# Design review: a nanobody against glutathione-dependent formaldehyde-activating GFA

The starting design was a 113-residue nanobody (VHH) set against glutathione-dependent formaldehyde-activating GFA from Pseudomonadota, possibly a single domain of that protein. All structures and binding outcomes here came from computer prediction, and none was measured.

Target sequence: MTQDYTGSCLCGAIAFELTGDIAAFFLCYCSRCRKGTGSAHAANLFAPDALIYWTRGAEHLRQYQHNNSRHCRSFCPTCASPMPQVQPDCIVIPAGCLDQVPEVPISAGICWSDRAKWVDGIAAADKTDGLPQNHSRR

Starting nanobody: DVQLQASGGGSVQAGGSLRLSCVASQNISSFIFSGWYRQVPGSQRERVALIVNEEIKYAGSVEGRFTISRDNAKNSIYLQMNNLKPEDSAVYYCRAFDFRSYWGQGTQVTVSS

Modelled complex:
């Protein structure tokens, strides 16, 4: 089943449309992915059969290849948003840059043993609607 | 670098069977996904079968006729192709992906009516 997605970087300088099937959704907890996102993991969608059409700003994309490792990132140089990485026969999409909810569920957390220690506390942390409130003055 | 070596192609009559093999130069279970693609001249390469983690996905046109399997001890993936049809004729490529794509050299499958 073909699905249509749209997405952009935070500043809007780069935008795209994605048409096709998403085969996998992985959360990678390795140290390179953590450093690359500045967070717990990289949340990536893998679309080996999808097509991407850049609606704005594709010429501004920058890529970083880490020391001939398999770690490569595409991003907007203005706002630092991660952007889809186009490989031969696969598009790797940071889940957070899509405007729609991906149709595929999370397939797995990978490199789990390399996760940051604080990741284990995320599920139990308090959840607030919006910014935290200072309740100490009550 | 990862190297993939595909083999097992050939010519068969419609209704026949073939088994494709692909041997990887490193641990095949270490890839995000691996599987088989095919391409006819003038068309885009299309997915036939993938192994994603522990899940197997098939193209609708081959489901029920083709079976992908993996042997981690031999660093190999296989495609058992049964009840072959002329429209299955193509160059078959194995693929492994770990943020880089690695492709086998291709093996020709030709199905005569």
């Amino acid at each position: 089943m073909t699905q249509d997605y749209t997405g952009s970087c935070l500043c809007g300088a780069i935008a795209f449309e994605l048409t096709g099937d998403i085969a996998a959704f992985f959360l990678c907890y390795c140290s390179r992915c953590r450093k690359g996102t500045g967070s717990a993991h990289a949340a990536n969608l893998f679309a080996p059969d999808a097509l991407i059409y850049w609606t704005r700003g594709a010429e501004h994309l920058r890529q970083y290849q880490h020391n001939n490792s398999r770690h490569c990132r595409s991003f907007c140089p203005t706002c630092a948003s991660p952007m889809p990485q186009v490989q031969p026969d696969c598009i790797v999409i940071p889940a957070g840059c899509l405007d729609q909810v991906p149709e595929v569920p999370i397939s797995a957390g990978i490199c789990w043993s390399d996760r940051a220690k604080w990741v284990d506390g995320i599920a139990a942390a308090d959840k607030t609607d919006g910014l935290p409130q200072n309740h100490s003055r009550r | 670098d990862v190297q993939l070596q595909a083999s097992g192609g050939g010519s068969v009559q419609a209704g026949g069977s073939l088994r494709l093999s692909c041997v990887a130069s490193q641990n095949i279970s270490s890839f995000i996904f691996s599987g088989w693609y095919r391409q006819v001249p003038g068309s885009q390469r299309e997915r036939v079968a993938l192994i994603v983690n522990e899940e197997i996905k098939y193209a609708g046109s081959v489901e029920g006729r083709f079976t992908i399997s993996r042997d981690n001890a031999k660093n190999s993936i296989y495609l058992q192709m049964n009840n072959l049809k002329p429209e299955d004729s193509a160059v078959y490529y194995c693929r492994a992906f770990d943020f880089r794509s690695y492709w086998g050299q291709g093996t020709q499958v030709t199905v005569s009516s």

Residues are numbered sequentially along each chain, without an antibody numbering scheme.

The nanobody sat against a patch of target strands and loops. In CDR1, I32 lay against target F26 and F33 against target P48, while V52 in CDR2 covered target A24 and F26. In CDR3, F97 met target C90, F99 met target F46, and R95 hydrogen-bonded to the backbone of target D89. Framework R47 formed a salt bridge with target D21.

Each candidate was built from, and compared with, the best design so far, called the template.

## 1. Q26->E

Q26->E left predicted affinity essentially unchanged. Neither side chain made lasting contact with the target from this CDR1 position, so the added charge apparently had little to act on. The change was not kept.

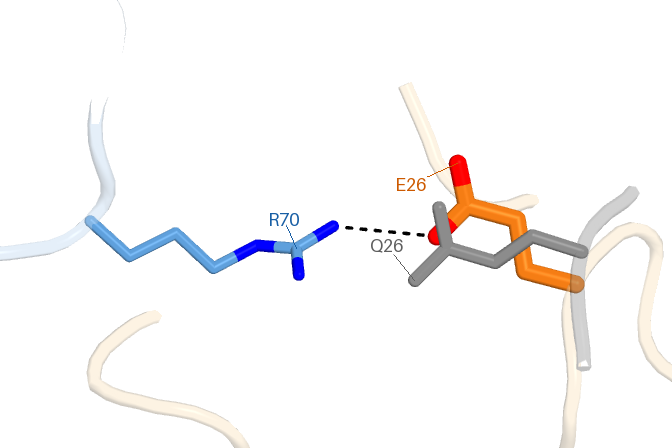
Q26->E with target R70; in the close-ups, the old side chain is gray, the new one orange and target residues blue. The close-ups each come from a single predicted structure, whose polar contacts are dashed; the text counts only contacts that most of the models share.

## 2. F33->R + F99->D

F33->R + F99->D underperformed badly in silico and was discarded. The model could no longer place the binder reliably. Charged side chains probably suited the nonpolar surfaces of target P48 and F46 much less than the two rings had, though neither change was tested alone.

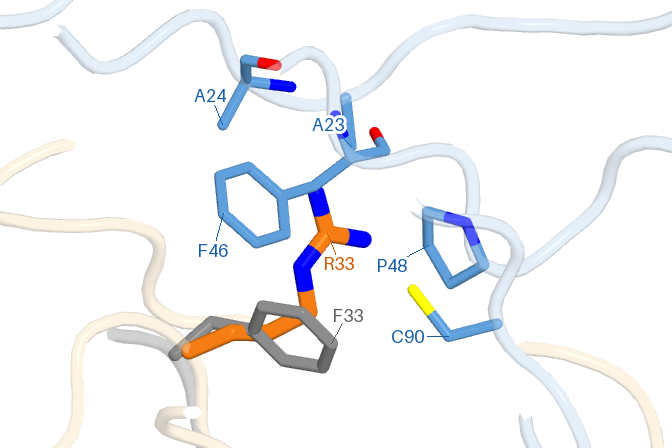
F33->R, laid onto the template's pose, with target A23, A24, F46, P48 and C90.

## 3. F97->W

F97->W produced a far better predicted binder and became the template. Phenylalanine at this CDR3 position had reached only target C90. Tryptophan also lay against target F46, Q87 and V92 and hydrogen-bonded to the backbone of P88. The indole likely filled the site more completely while supplying an NH donor that phenylalanine lacks. Nearby, binder S101 gained a hydrogen bond to target D89.

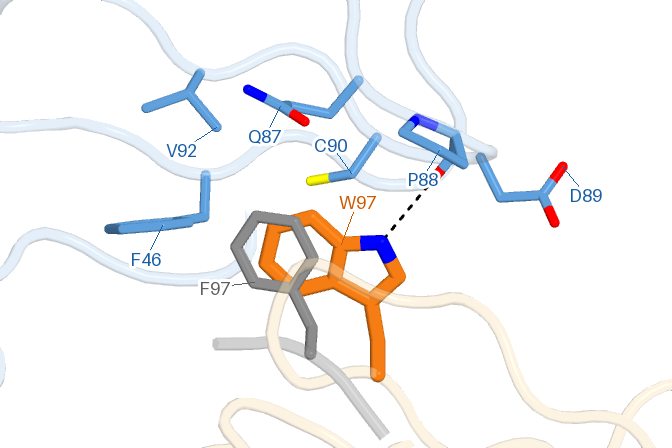
F97->W with target F46, Q87, P88, D89, C90 and V92.

## 4. E55->R

With E55->R, predicted affinity decreased, and the template stood. In CDR2, E55 had held no stable contact, and arginine only grazed target E103. The binder moved, separating its I32, F33 and V52 from target F46, C90 and A24, respectively. Those nonpolar losses probably outweighed any attraction to E103.

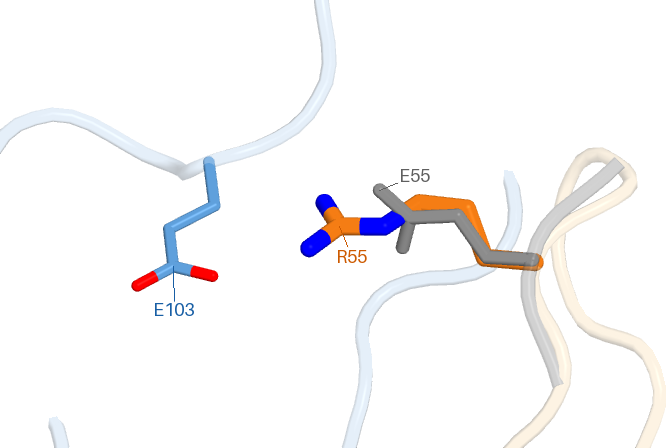
E55->R with target E103, the old binder laid onto the new pose.

## 5. F33->V

F33->V gave a poorer predicted binder and was dropped. The template's ring spanned target P48 and C90, whereas valine merely brushed A23 and P48. The binder settled differently, and its R47 lost a salt bridge to target D49. Being hydrophobic was apparently not enough here without the ring's reach.

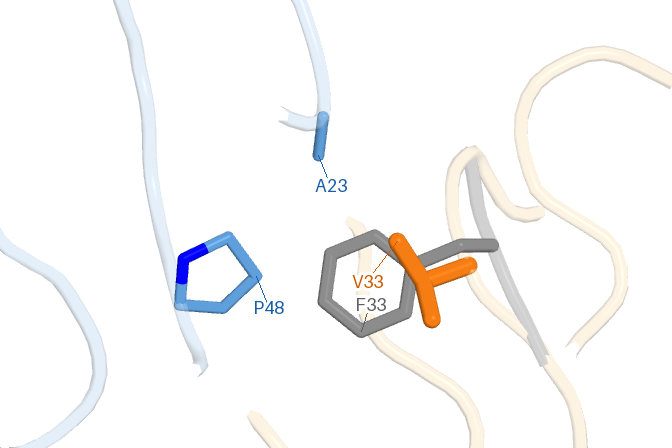
F33->V with target A23 and P48, the old binder laid onto the new pose.

## 6. W97->I + F99->V

Predicted affinity fell sharply with W97->I + F99->V, so neither change was kept. Isoleucine met only target P48, giving up the indole's broad contact and backbone hydrogen bond. Valine retained target R70 but lost F46 and Q87. Together, the smaller side chains seemed unable to cover the surface around target F46.

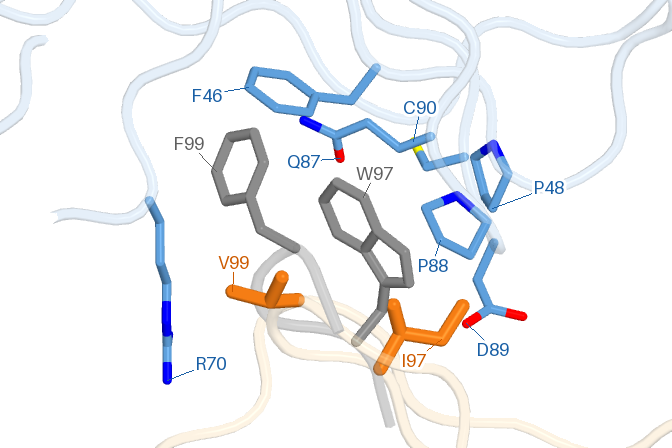
W97->I + F99->V with target F46, P48, R70, Q87, P88, D89 and C90.

## 7. D98->G + S101->W

D98->G + S101->W was a much poorer predicted binder and was set aside. No dependable placement emerged. In the template's CDR3, D98 formed a salt bridge with target R70, and S101 sat against target P88 and D89, hydrogen-bonding to the latter. Lost charge, a looser backbone or crowding by tryptophan could each have contributed.

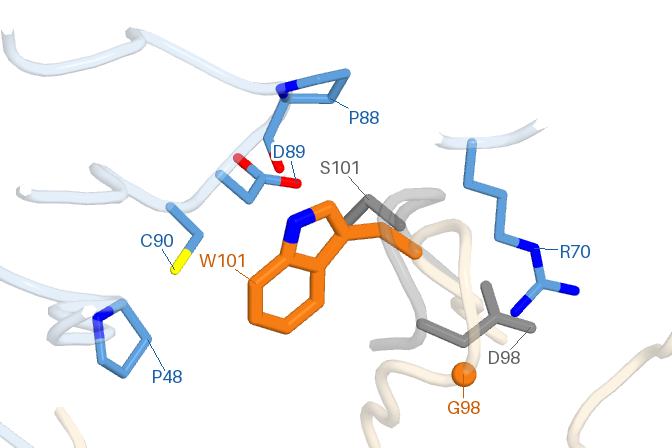
D98->G + S101->W, laid onto the template's pose, with target P48, R70, P88, D89 and C90.

## 8. L50->K

L50->K underperformed the template by a wide margin in silico and was rejected. Leucine in CDR2 had lightly touched target A23 and P48, while lysine formed salt bridges with target D21 and D49. However, the binder shifted, and its I32, F33 and V52 lost the same contacts as in candidate 4. The new charge pairs apparently came at the expense of the nonpolar fit.

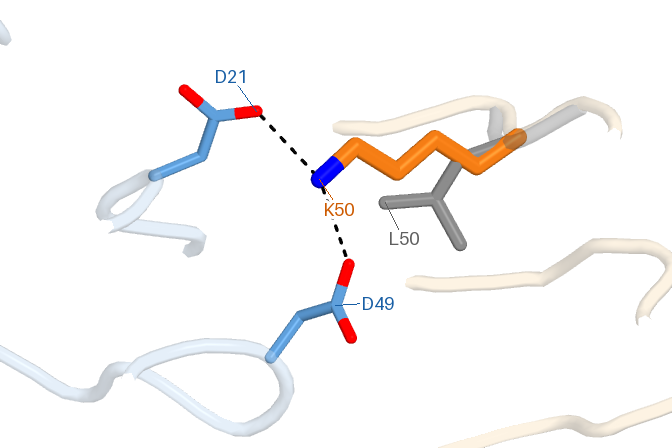
L50->K with target D21 and D49, the old binder laid onto the new pose.

## 9. S101->N

S101->N performed on a par with the template in silico and was not adopted. Asparagine preserved both the contact with target P88 and the hydrogen bond to target D89, although binder W103 lost its own bond to D89. Either small polar side chain seemed adequate.

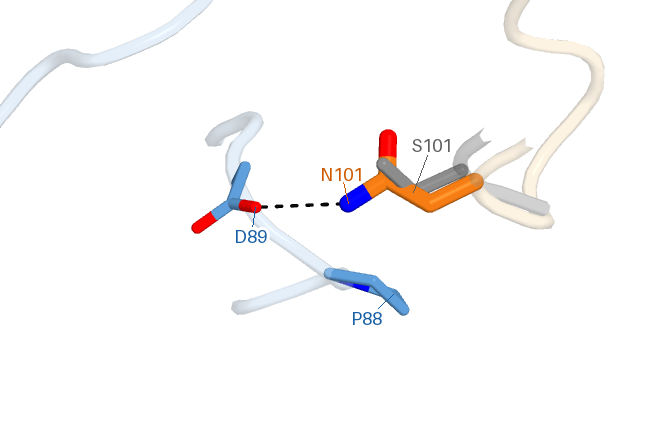
S101->N with target P88 and D89.

## 10. D98->N

D98->N caused a large decrease in predicted affinity, leaving the template in place. Asparagine is nearly aspartate's size but is neutral, and it kept neither the salt bridge nor any persistent target contact. The binder shifted, and CDR2 lost contacts with target A23, A24 and F26. This suggested that the charge pair with target R70 helped hold the whole binder in position.

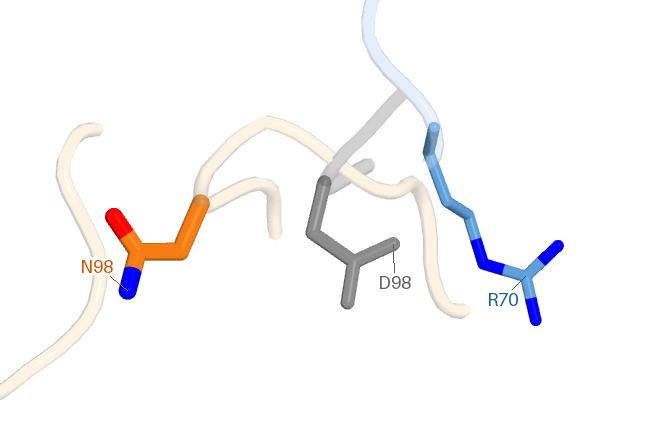
D98->N with target R70.

## 11. W97->I + D98->W

W97->I + D98->W fared far worse in silico and was abandoned. The binding arrangement became too uncertain to read. The pair removed both the indole against target F46 and the acid facing target R70, and a tryptophan one position along evidently did not compensate.

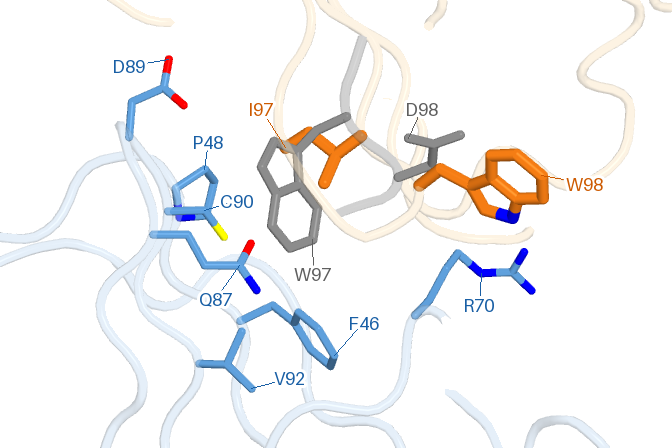
W97->I + D98->W with target F46, P48, R70, Q87, D89, C90 and V92.

## 12. F99->Y + S101->N

F99->Y + S101->N outperformed the template in silico and replaced it. Tyrosine kept the ring's contacts with target F46, R70 and Q87, asparagine behaved as before, and binder R47 gained a hydrogen bond to the backbone of target P48. Because S101->N alone had made little difference, tyrosine was the likelier source of the gain. Its hydroxyl may have suited the polar neighbors, but its contacts did not show why it helped.

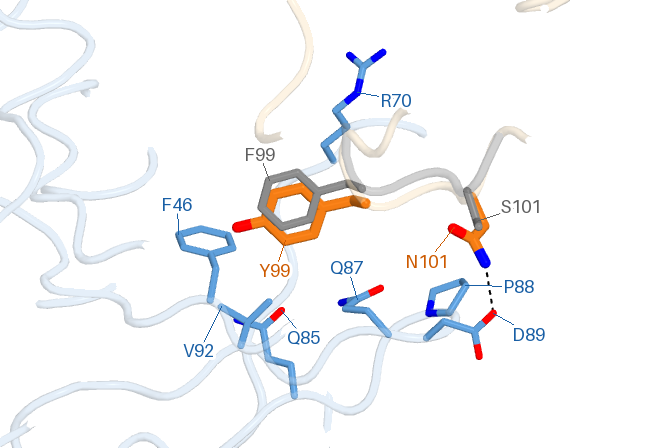
F99->Y + S101->N with target F46, R70, Q85, Q87, P88, D89 and V92.

## 13. I32->L + V52->I

After I32->L + V52->I, predicted affinity dropped steeply, and the template was retained. Leucine still met target F46, and isoleucine still met target A23, A24 and F26. Elsewhere, backbone hydrogen bonds linking binder R47 to target P48 and binder D98 to target R70 disappeared. Altered branching or extra bulk may have disturbed the fit, but the contacts did not fully explain so large a loss.

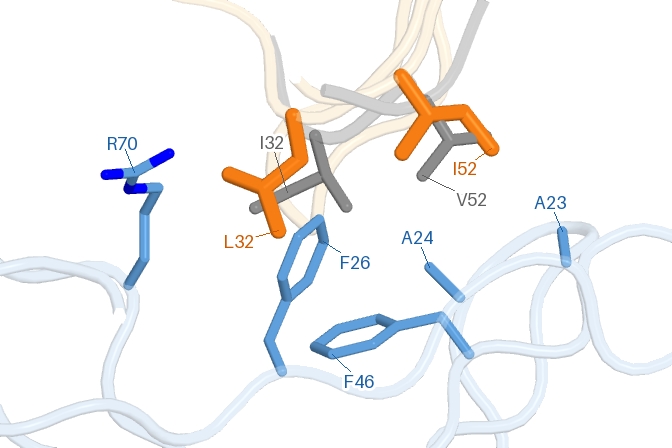
I32->L + V52->I with target A23, A24, F26, F46 and R70.

## 14. V52->A

V52->A increased predicted affinity and was carried forward. Alanine only skimmed target A23 and A24 and no longer reached F26, yet its neighbors gained. Binder I32 met target F26, while binder N53 and K57 hydrogen-bonded to the backbones of target S107 and I22, respectively. A smaller side chain plausibly let CDR2 settle more comfortably against the target.

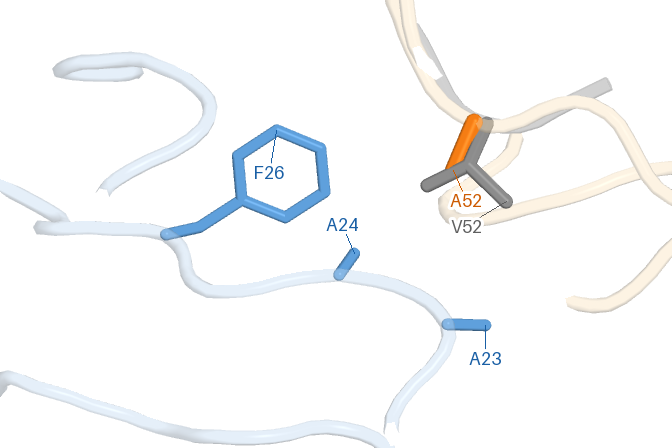
V52->A with target A23, A24 and F26.

## 15. E55->R + K57->M

E55->R + K57->M was a better predicted binder and took over as the template. E55 had only grazed target A23, P105 and S107, whereas arginine hydrogen-bonded to the backbones of I22 and A23 and lay against V104. Methionine traded lysine's bond to target I22 for nonpolar contact with A23.

E55->R alone had hurt on an earlier template, so its value apparently depended on context. Removing the nearby positive charge at binder position 57, or the intervening V52->A, may have let arginine reach the target backbone. Neither change in this pair could be credited separately.

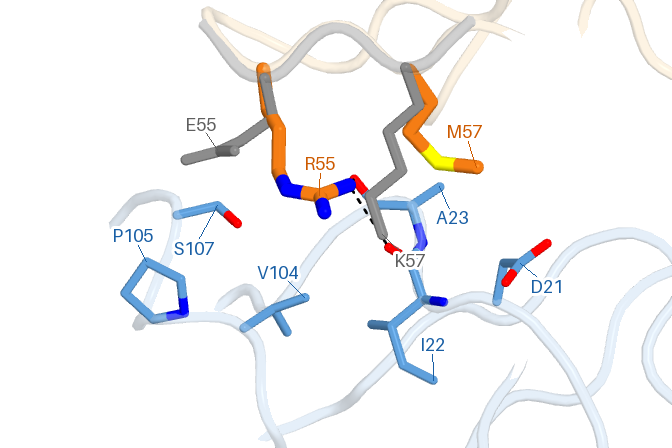
E55->R + K57->M with target D21, I22, A23, V104, P105 and S107.

## 16. F33->A + Y99->L

F33->A + Y99->L underperformed heavily in silico and was not kept. Alanine lost target P48 and C90, while leucine held target F46 but let go of R70, Q87 and V92. The binder also changed position. The result agreed with earlier losses when these rings were replaced, though their shares could not be separated.

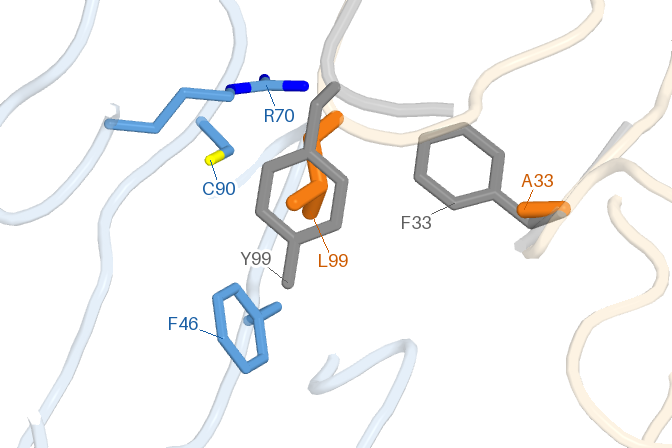
F33->A + Y99->L with target F46, R70 and C90, the old binder laid onto the new pose.

## 17. M57->W + R95->Y

M57->W + R95->Y lowered predicted affinity greatly, and the template stayed. Tryptophan lay against target D21 instead of A23. R95 had formed a salt bridge with target D49 and a hydrogen bond to the D89 backbone, but tyrosine made only glancing contact with D89. Losing those polar links was a plausible cause, although the bulk at binder position 57 may also have mattered.

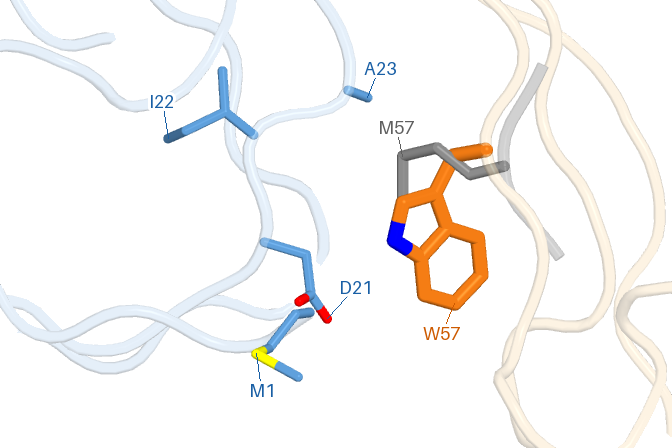
M57->W with target M1, D21, I22 and A23.

## The resulting design

Candidate 15 was the best overall, carrying V52->A + E55->R + K57->M + F97->W + F99->Y + S101->N. It was a far better predicted binder than the starting design, and its interface was modelled with confidence.

Final nanobody: DVQLQASGGGSVQAGGSLRLSCVASQNISSFIFSGWYRQVPGSQRERVALIANERIMYAGSVEGRFTISRDNAKNSIYLQMNNLKPEDSAVYYCRAWDYRNYWGQGTQVTVSS

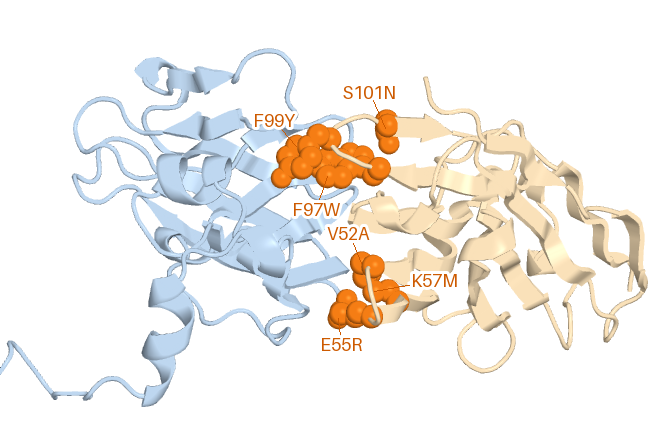
The whole final complex, with the target pale blue, the binder pale orange and side chains that differ from the start as orange spheres.

## What this target wants from a binder

The predictions favored an aromatic core on the binder: W97 against target F46, Q87 and C90 with a backbone bond to P88, Y99 beside it, and F33 over target P48 and C90. Binder I32 extended this surface across target F26 and F46.

Around that core, they favored an acid at binder position 98 facing target R70, with binder R47 and R95 retained opposite target D21 and D49. Serine or asparagine served at binder position 101, next to target D89. In CDR2, the preferred combination was a nonpolar L50, a small A52, and R55 together with M57 along target I22 and A23.

The predictions argued against shrinking or charging the core rings, neutralizing D98, or placing lysine at position 50. Even conservative swaps could be costly, and new salt bridges did not pay when the nonpolar contacts were displaced.